# Nanobody mutants against prefoldin subunit 6

Target, prefoldin subunit 6: MAEAIQKKLHSEMEKYTQMQKDVSKSMSARQKLEAQLTENNIVKEELGLLESTNTVYKLIGPVLVKQDLDEAKATVTKRLEYINGEIQRYETLLKEMEKKSEQHREVLSSLQQEYQRAQGLTVGKV

Starting nanobody, numbered sequentially along the chain: DVQLVESGGGLVQPGGSLRLSCAASGRILSNYLLGWFRQAPGKEREFIGAISVSGGSTYYALSEYGRFTISRDNSKNTLYLQMNSLRPEDTAVYYCAAYRLYASATWAIVAYWGQGTLVTVSS

Co-folded model of the target and the binder:
């Protein structure tokens, strides 16, 4: 009885630890996307201030290549839409992971109490 | 408030060398990347190369690799372009540029251009 509970406890601890690693990874991914959102919004604002006589360049490897202003505006707008969508996806994913993490904590707490009771029964035998 | 002033252009024979300088306003240029562009008659302005703020990394357009060397002296707020083995097709107005790079968006926006210095390669 105590040995079976201990195996279940160990298994649930491993699942909980993996879940926490996955949460941390998803939070980091969201933070990167938020930084990209901020920078791309700045680019969008700066492109909006340019006139037809100004020149925009795209970085391809280490080299600057002249870029059409209207195409640059369209590209940045599409990139912003993608980034916002990805941020929303990660927000939903993180909410689901938090719910599952709470469920795992409840299971661990229950198994811990069951293990303590089984320990008392074992000790109570001569 | 940033000013870029190129100098060092002139007439040179094929195979010759020139060193161009770009004098810049100091405090603002610590926040910008510096690069060289050129514009030949009847052509669009094209990128030659750039150097990092620290001066540790240089970047060149493929066709100019090996003949041109970019350097900077932050104590003098000066960007240099050393051009060797010059050819008639290198005839152009050479421009210094200060630009910001948005790495996550892979965009560069030139904030300041110099007035240009003419380089003529002719026998």
């Amino acid at each position: 009885m105590a040995e079976a509970i201990q195996k279940k406890l160990h298994s649930e601890m491993e699942k909980y630890t993996q879940m926490q690693k996955d949460v941390s990874k998803s939070m980091s991914a969201r933070q990167k996307l938020e930084a990209q959102l901020t920078e791309n919004n700045i680019v969008k604002e700066e492109l909006g201030l340019l006139e037809s006589t100004n020149t925009v360049y795209k970085l391809i490897g280490p080299v600057l290549v002249k870029q059409d202003l209207d195409e640059a505006k369209a590209t940045v707008t599409k990139r912003l839409e993608y980034i916002n969508g990805e941020i929303q996806r990660y927000e939903t994913l993180l909410k689901e992971m938090e719910k599952k993490s709470e469920q795992h904590r409840e299971v661990l707490s229950s198994l811990q109490q069951e293990y303590q009771r089984a320990q008392g029964l074992t000790v109570g035998k001569v | 408030d940033v000013q870029l002033v190129e100098s060092g252009g002139g007439l040179v024979q094929p195979g010759g060398s020139l060193r161009l300088s770009c004098a810049a306003s100091g405090r603002i240029l610590s926040n910008y990347l510096l690069g060289w562009f050129r514009q030949a008659p009847g052509k669009e302005r094209e990128f030659i190369g750039a150097i990092s703020v620290s001066g540790g990394s240089t970047y060149y357009a493929l066709s100019e690799y090996g003949r041109f060397t970019i350097s900077r002296d932050n104590s003098k707020n000066t960007l240099y372009l050393q051009m060797n083995s010059l050819r008639p097709e290198d005839t152009a107005v050479y421009y210094c540029a200060a630009y910001r790079l948005y790495a996550s968006a892979t965009w560069a926006i030139v904030a300041y251009w110099g007035q240009g210095t003419l380089v003529t390669v002719s026998s």

All structures and changes in binding described here are computational predictions, not experimental observations.

## 1. Y102V

Y102V ranks about level with the starting design, which remains the reference. In the binder's CDR3, Y102 lies against the target's helical residues E39, I42, V43 and E46. The mutant cannot be placed reliably on the target, so whether valine preserves some of that packing is unclear.

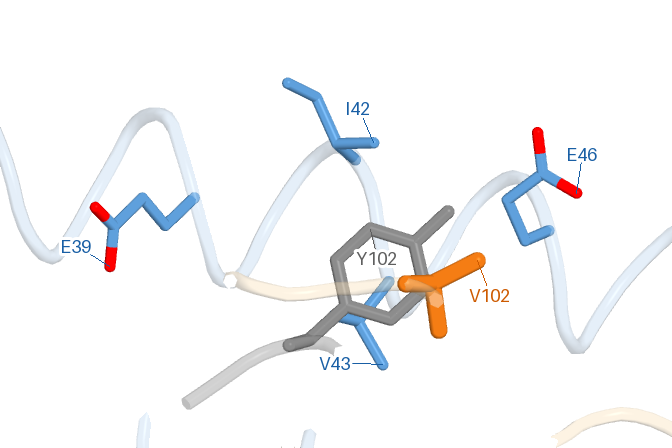
Y102V, with the old side chain in gray, the new one in orange and target residues E39, I42, V43 and E46 in blue. These views use one predicted model apiece and draw its polar contacts as dashes; the text follows the consensus of the predictions, so the two can differ.

## 2. L101Q

The predicted effect of L101Q is neutral, and the reference stays. Leucine and glutamine at this CDR3 position both rest against target L59, while binder W107 adds a contact with target Y57. Glutamine's methylene groups may provide all the nonpolar surface needed here.

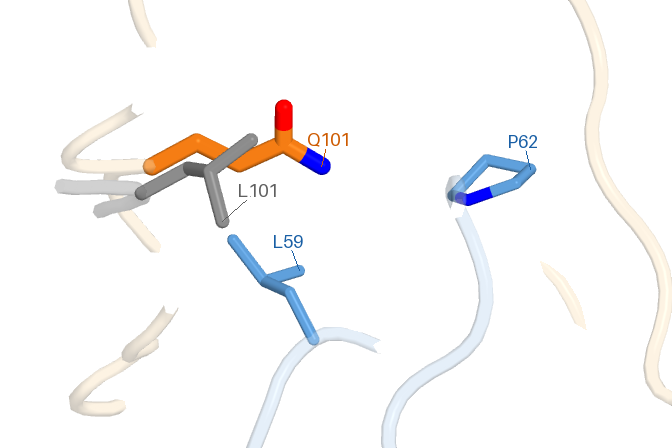
L101Q beside target L59 and P62.

## 3. A108G

A108G is a poorer predicted binder than the reference and is dropped. In CDR3, A108 forms a backbone hydrogen bond with target strand residue Y57 and packs against target L64. The mutant's pose is uncertain, but glycine lacks the methyl group and frees the backbone, which could make this pairing costlier.

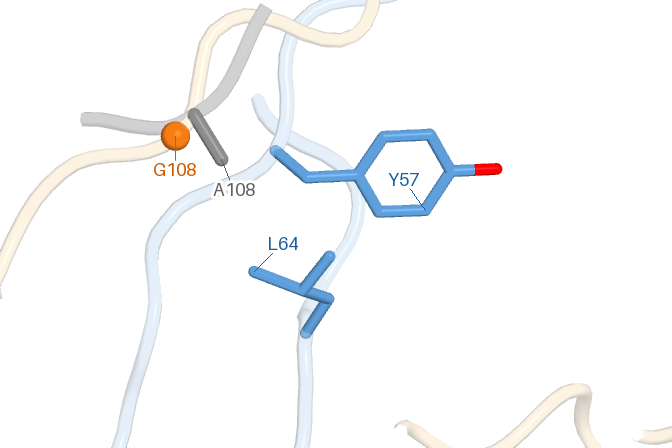
A108G with target Y57 and L64.

## 4. Y59F

Y59F scores about the same as the reference and is not kept. The CDR2 tyrosine only grazes target P62, and phenylalanine finds no lasting contact, although binder W107 picks up target Y57. The hydroxyl seems to contribute little in this design.

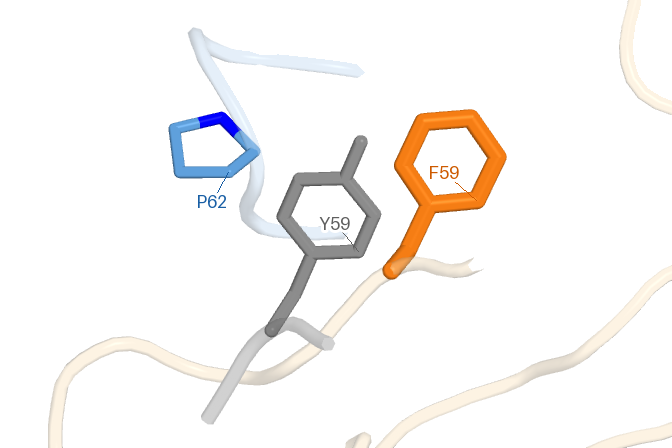
Y59F near target P62.

## 5. I109V

With I109V the ranking hardly moves, so the reference is unchanged. I109, in CDR3, sits against target L47 and L50. No dependable pose emerges for the mutant, but valine is also branched and hydrophobic, which may explain the tolerance.

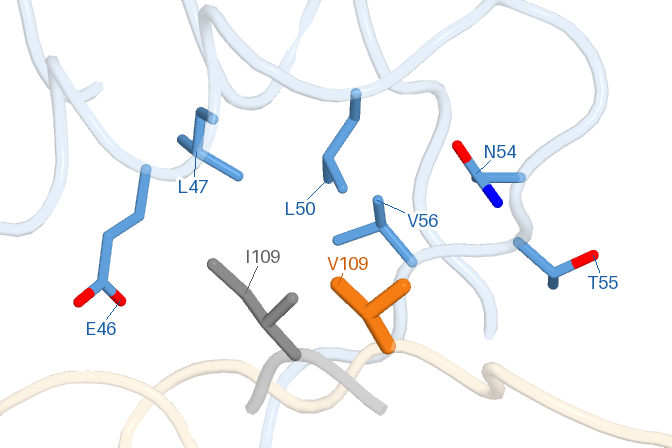
I109V among target E46, L47, L50, N54, T55 and V56.

## 6. Y59W

Y59W ranks alongside the reference, and tyrosine stays. The original CDR2 ring just brushes the target loop at P62, and the mutant's placement is unresolved. Nothing suggests that a larger aromatic surface helps here.

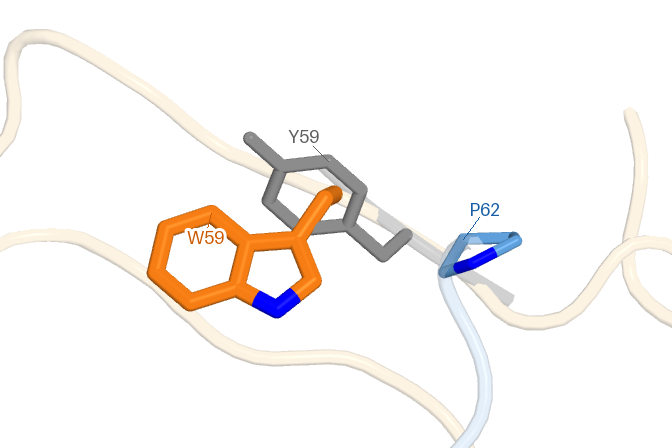
Y59W near target P62.

## 7. R100S

R100S makes no appreciable difference to predicted binding and is not carried forward. R100, in CDR3, forms a salt bridge with target E46 that serine cannot reproduce. Without a reliable mutant structure, the contacts do not explain why losing the charge is tolerated.

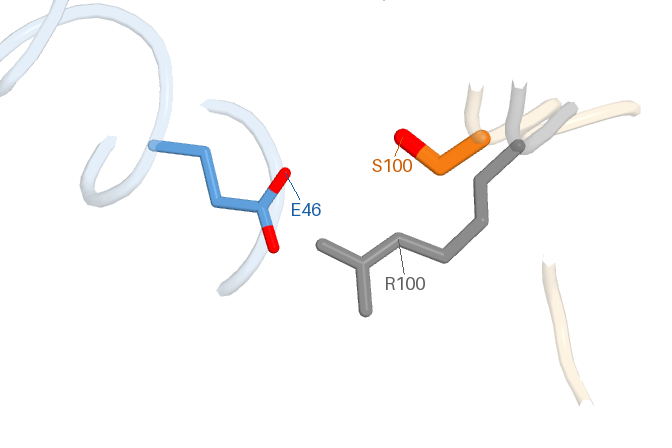
R100S with target E46.

## 8. S104H

S104H scores far above the reference and replaces it. The CDR3 serine hydrogen-bonds to target E39. Histidine lies along the target helix at A35, Q36 and E39, with a backbone hydrogen bond to E39. Next door, binder A105 gains its own backbone hydrogen bond to E39 and packs against target E39 and N40. The ring probably helps both by covering more of the helix and by seating the adjacent loop.

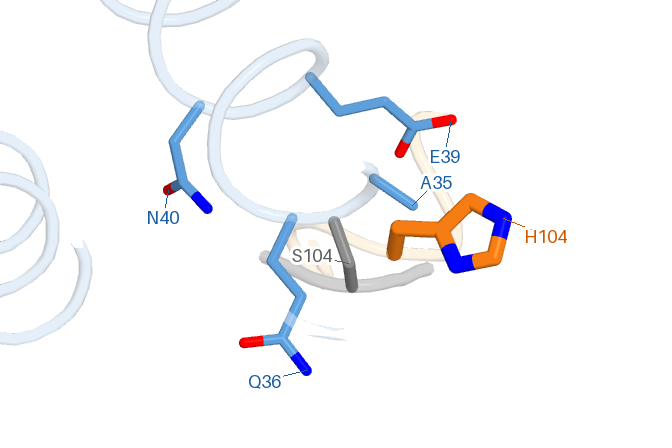
S104H with target A35, Q36, E39 and N40.

## 9. G55D

Added to S104H, G55D has a positive predicted effect, and the double mutant becomes the reference. Neither glycine nor aspartate at this CDR2 position makes a persistent contact with the target, so the contacts leave the gain unexplained. An effect on loop conformation or overall charge is possible.

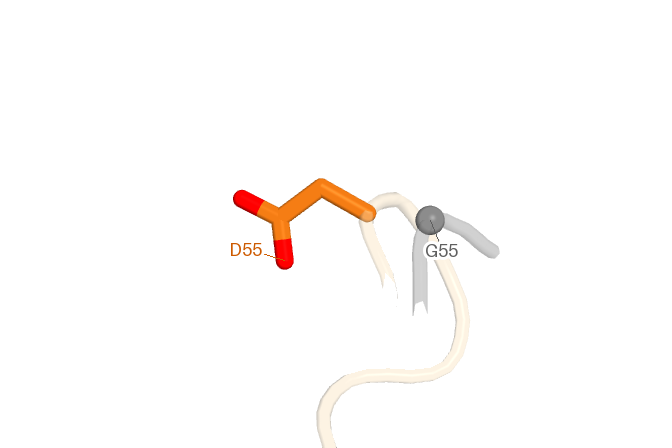
G55D, with no target residue close enough to be drawn.

## 10. R100T

R100T ranks worse than the reference, so arginine is retained. The salt bridge to target E46 disappears, and threonine establishes nothing in its place. Yet serine is tolerated in the starting design, so lost charge is an incomplete explanation. The bridge may matter more in this background, or a β-branched residue may suit the loop poorly.

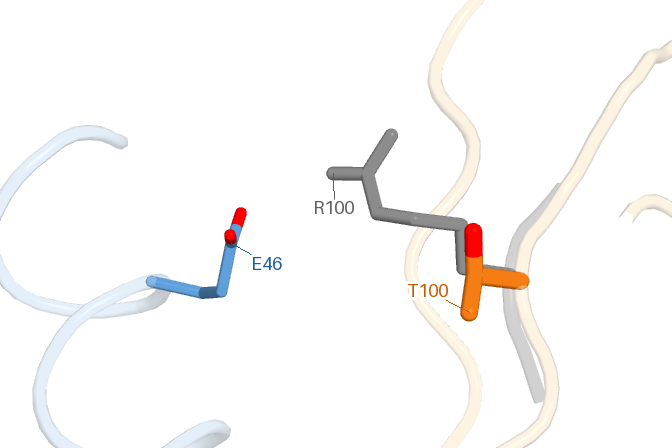
R100T with target E46.

## 11. V110A

V110A is a far poorer predicted binder and is discarded. In CDR3, V110 packs against target Y57, whereas alanine only skims target T55. Binder Y99 shifts from target L64 to Y57, and binder L101 and W113 lose target L59 and Y57, respectively. Binder Y59 gains contacts with target L59 and P62, but these apparently fail to offset the disturbed hydrophobic packing on the strands.

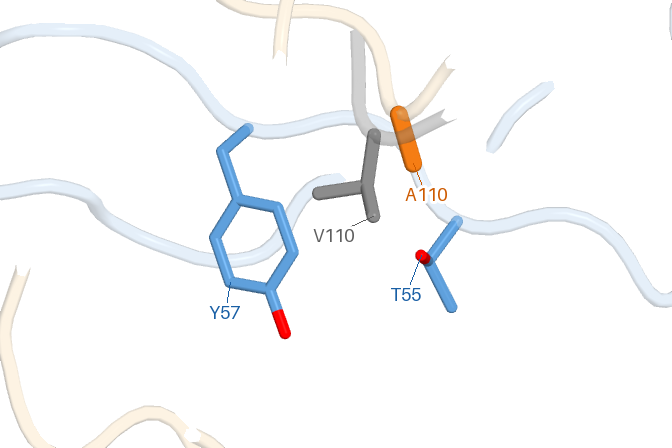
V110A beside target T55 and Y57.

## 12. Y99M

Y99M ranks better and joins S104H and G55D in the reference. The CDR3 tyrosine contacts target L64, while methionine reaches both Y57 and L64. Binder F47 also gains target Y57, and binder Y59 gains target L59 and P62. In exchange, binder L101 leaves target L59, and binder V110 and W113 leave target Y57. A flexible hydrophobic chain may fit this surface better than a rigid ring, though the wider repacking could contribute.

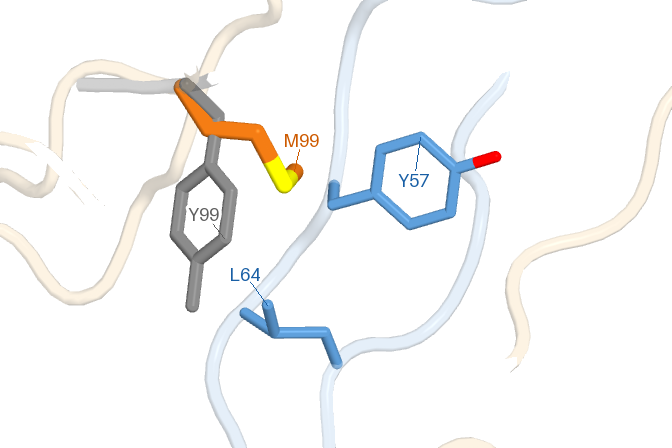
Y99M with target Y57 and L64.

## 13. Y102N

The predicted effect of Y102N is strongly negative, and the reference stands. Here Y102 covers target E39, I42, V43 and E46 and hydrogen-bonds to E46; asparagine scarcely reaches V43 and E46. Binder A103 and H104 lose their backbone hydrogen bonds to target E39, and H104 loses target A35, although binder I109 gains target V56. A short polar side chain seems unable to hold the loop against the helix.

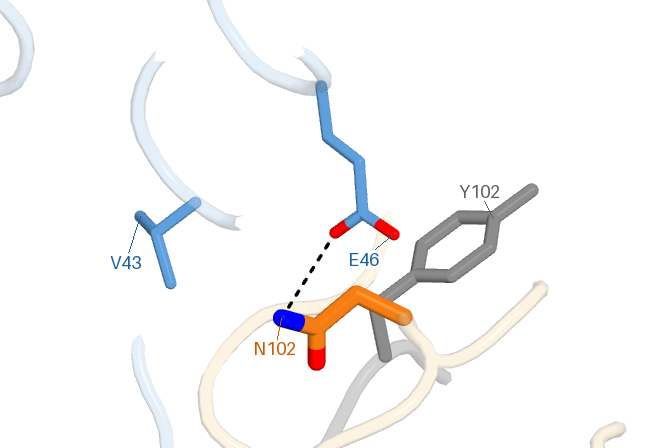
Y102N with target V43 and E46, the old binder superimposed on the new pose.

## 14. Y102R

Y102R scores far below the reference and is set aside. Arginine keeps target V43 and forms a salt bridge with E46, but gives up tyrosine's packing on E39 and I42. Binder H104 and T106 lose packing on target A35 and L59, respectively, and binder A105 loses its backbone hydrogen bond to target E39. Given valine's neutral result in the starting design, hydrophobic character may matter more here than charge pairing.

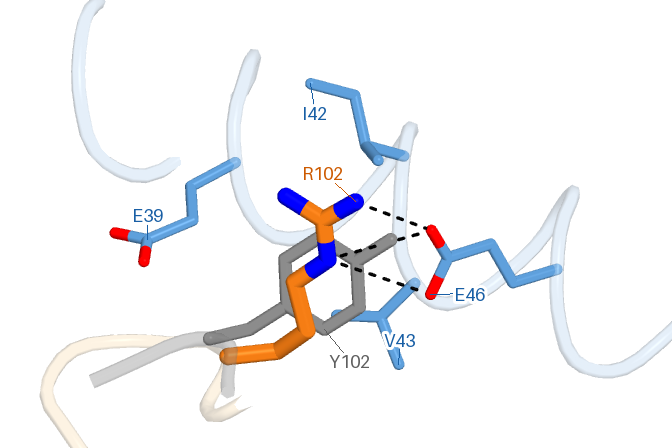
Y102R with target E39, I42, V43 and E46.

## 15. W107L

W107L is a poorer predicted binder, so tryptophan stays. This CDR3 indole lodges among the target's helices (V43, A72, T75, V76), strand (V56, Y57, K58) and loop residue Q67. Leucine makes only glancing contacts there. Binder A105 trades target E39 and N40 packing for V43, binder H104 loses target A35, and binder I109 gains target L47. Leucine is probably too small to fill the site.

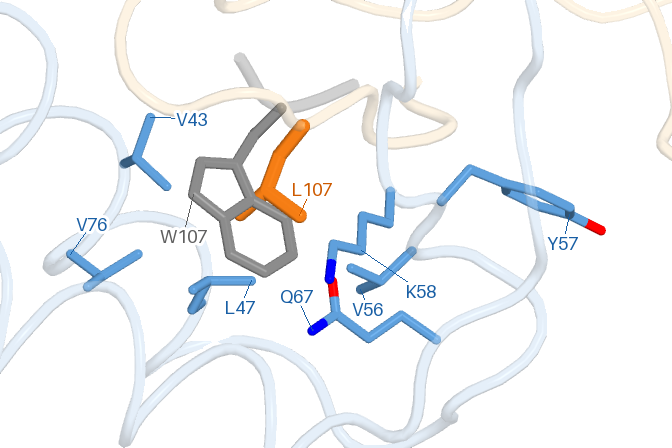
W107L among target V43, L47, V56, Y57, K58, Q67 and V76.

## 16. I109N

I109N ranks far worse than the reference and is not adopted. In this background I109 leans on target E46, whereas asparagine makes only marginal contact with target V56. Also lost are binder R100's salt bridge to target E46, binder T106's hydrogen bond to target K58 and binder W107's packing on target Y57. Since valine is tolerated earlier, a nonpolar side chain here plausibly supports the surrounding CDR3.

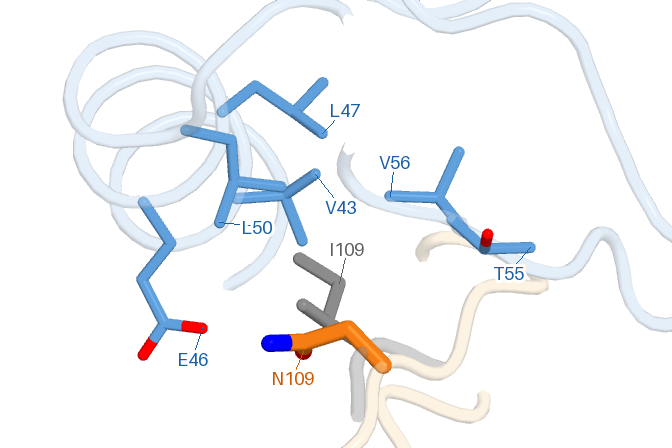
I109N among target V43, E46, L47, L50, T55 and V56.

## The final design and what the target wants

The best design carries G55D, Y99M and S104H, and is a far better predicted binder than the start.

Final sequence: DVQLVESGGGLVQPGGSLRLSCAASGRILSNYLLGWFRQAPGKEREFIGAISVSDGSTYYALSEYGRFTISRDNSKNTLYLQMNSLRPEDTAVYYCAAMRLYAHATWAIVAYWGQGTLVTVSS

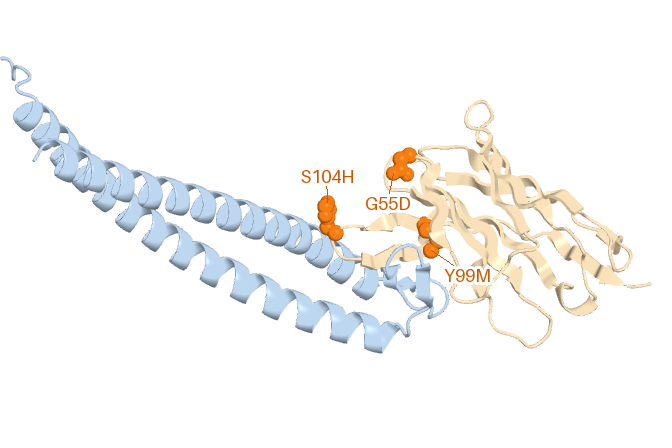
The final complex, with the target in pale blue, the binder in pale orange and the side chains changed by G55D, Y99M and S104H as orange spheres.

In this confidently modelled interface, CDR3 does most of the work. Along the target helix from A35 to E46, the predictions favor histidine at binder position 104 and hydrophobic surface at 102, where tyrosine is retained. The binder backbone from 103 to 105 hydrogen-bonds to target E39, and arginine at 100, paired with target E46, is the safer choice.

On the target strands, binder T106, A108 and V110 pair backbone to backbone with L59, Y57 and the adjoining T55, respectively. Here the predictions favor a bulky tryptophan at 107, alanine over glycine at 108, branched hydrophobic residues at 109 and 110, and methionine at 99. The binder framework extends the interface: F37 and F47 meet target Y57, E44 forms a salt bridge with target K66, and Y60 pairs with the target backbone at P62 and L64. Aspartate at binder position 55 is favored without direct contact, while 59 and 101 tolerate the substitutions tried in the starting design.

The predictions disfavor shrinking binder residues 107, 108 or 110, placing asparagine at 102 or 109, and trading the packing of Y102 for a salt bridge.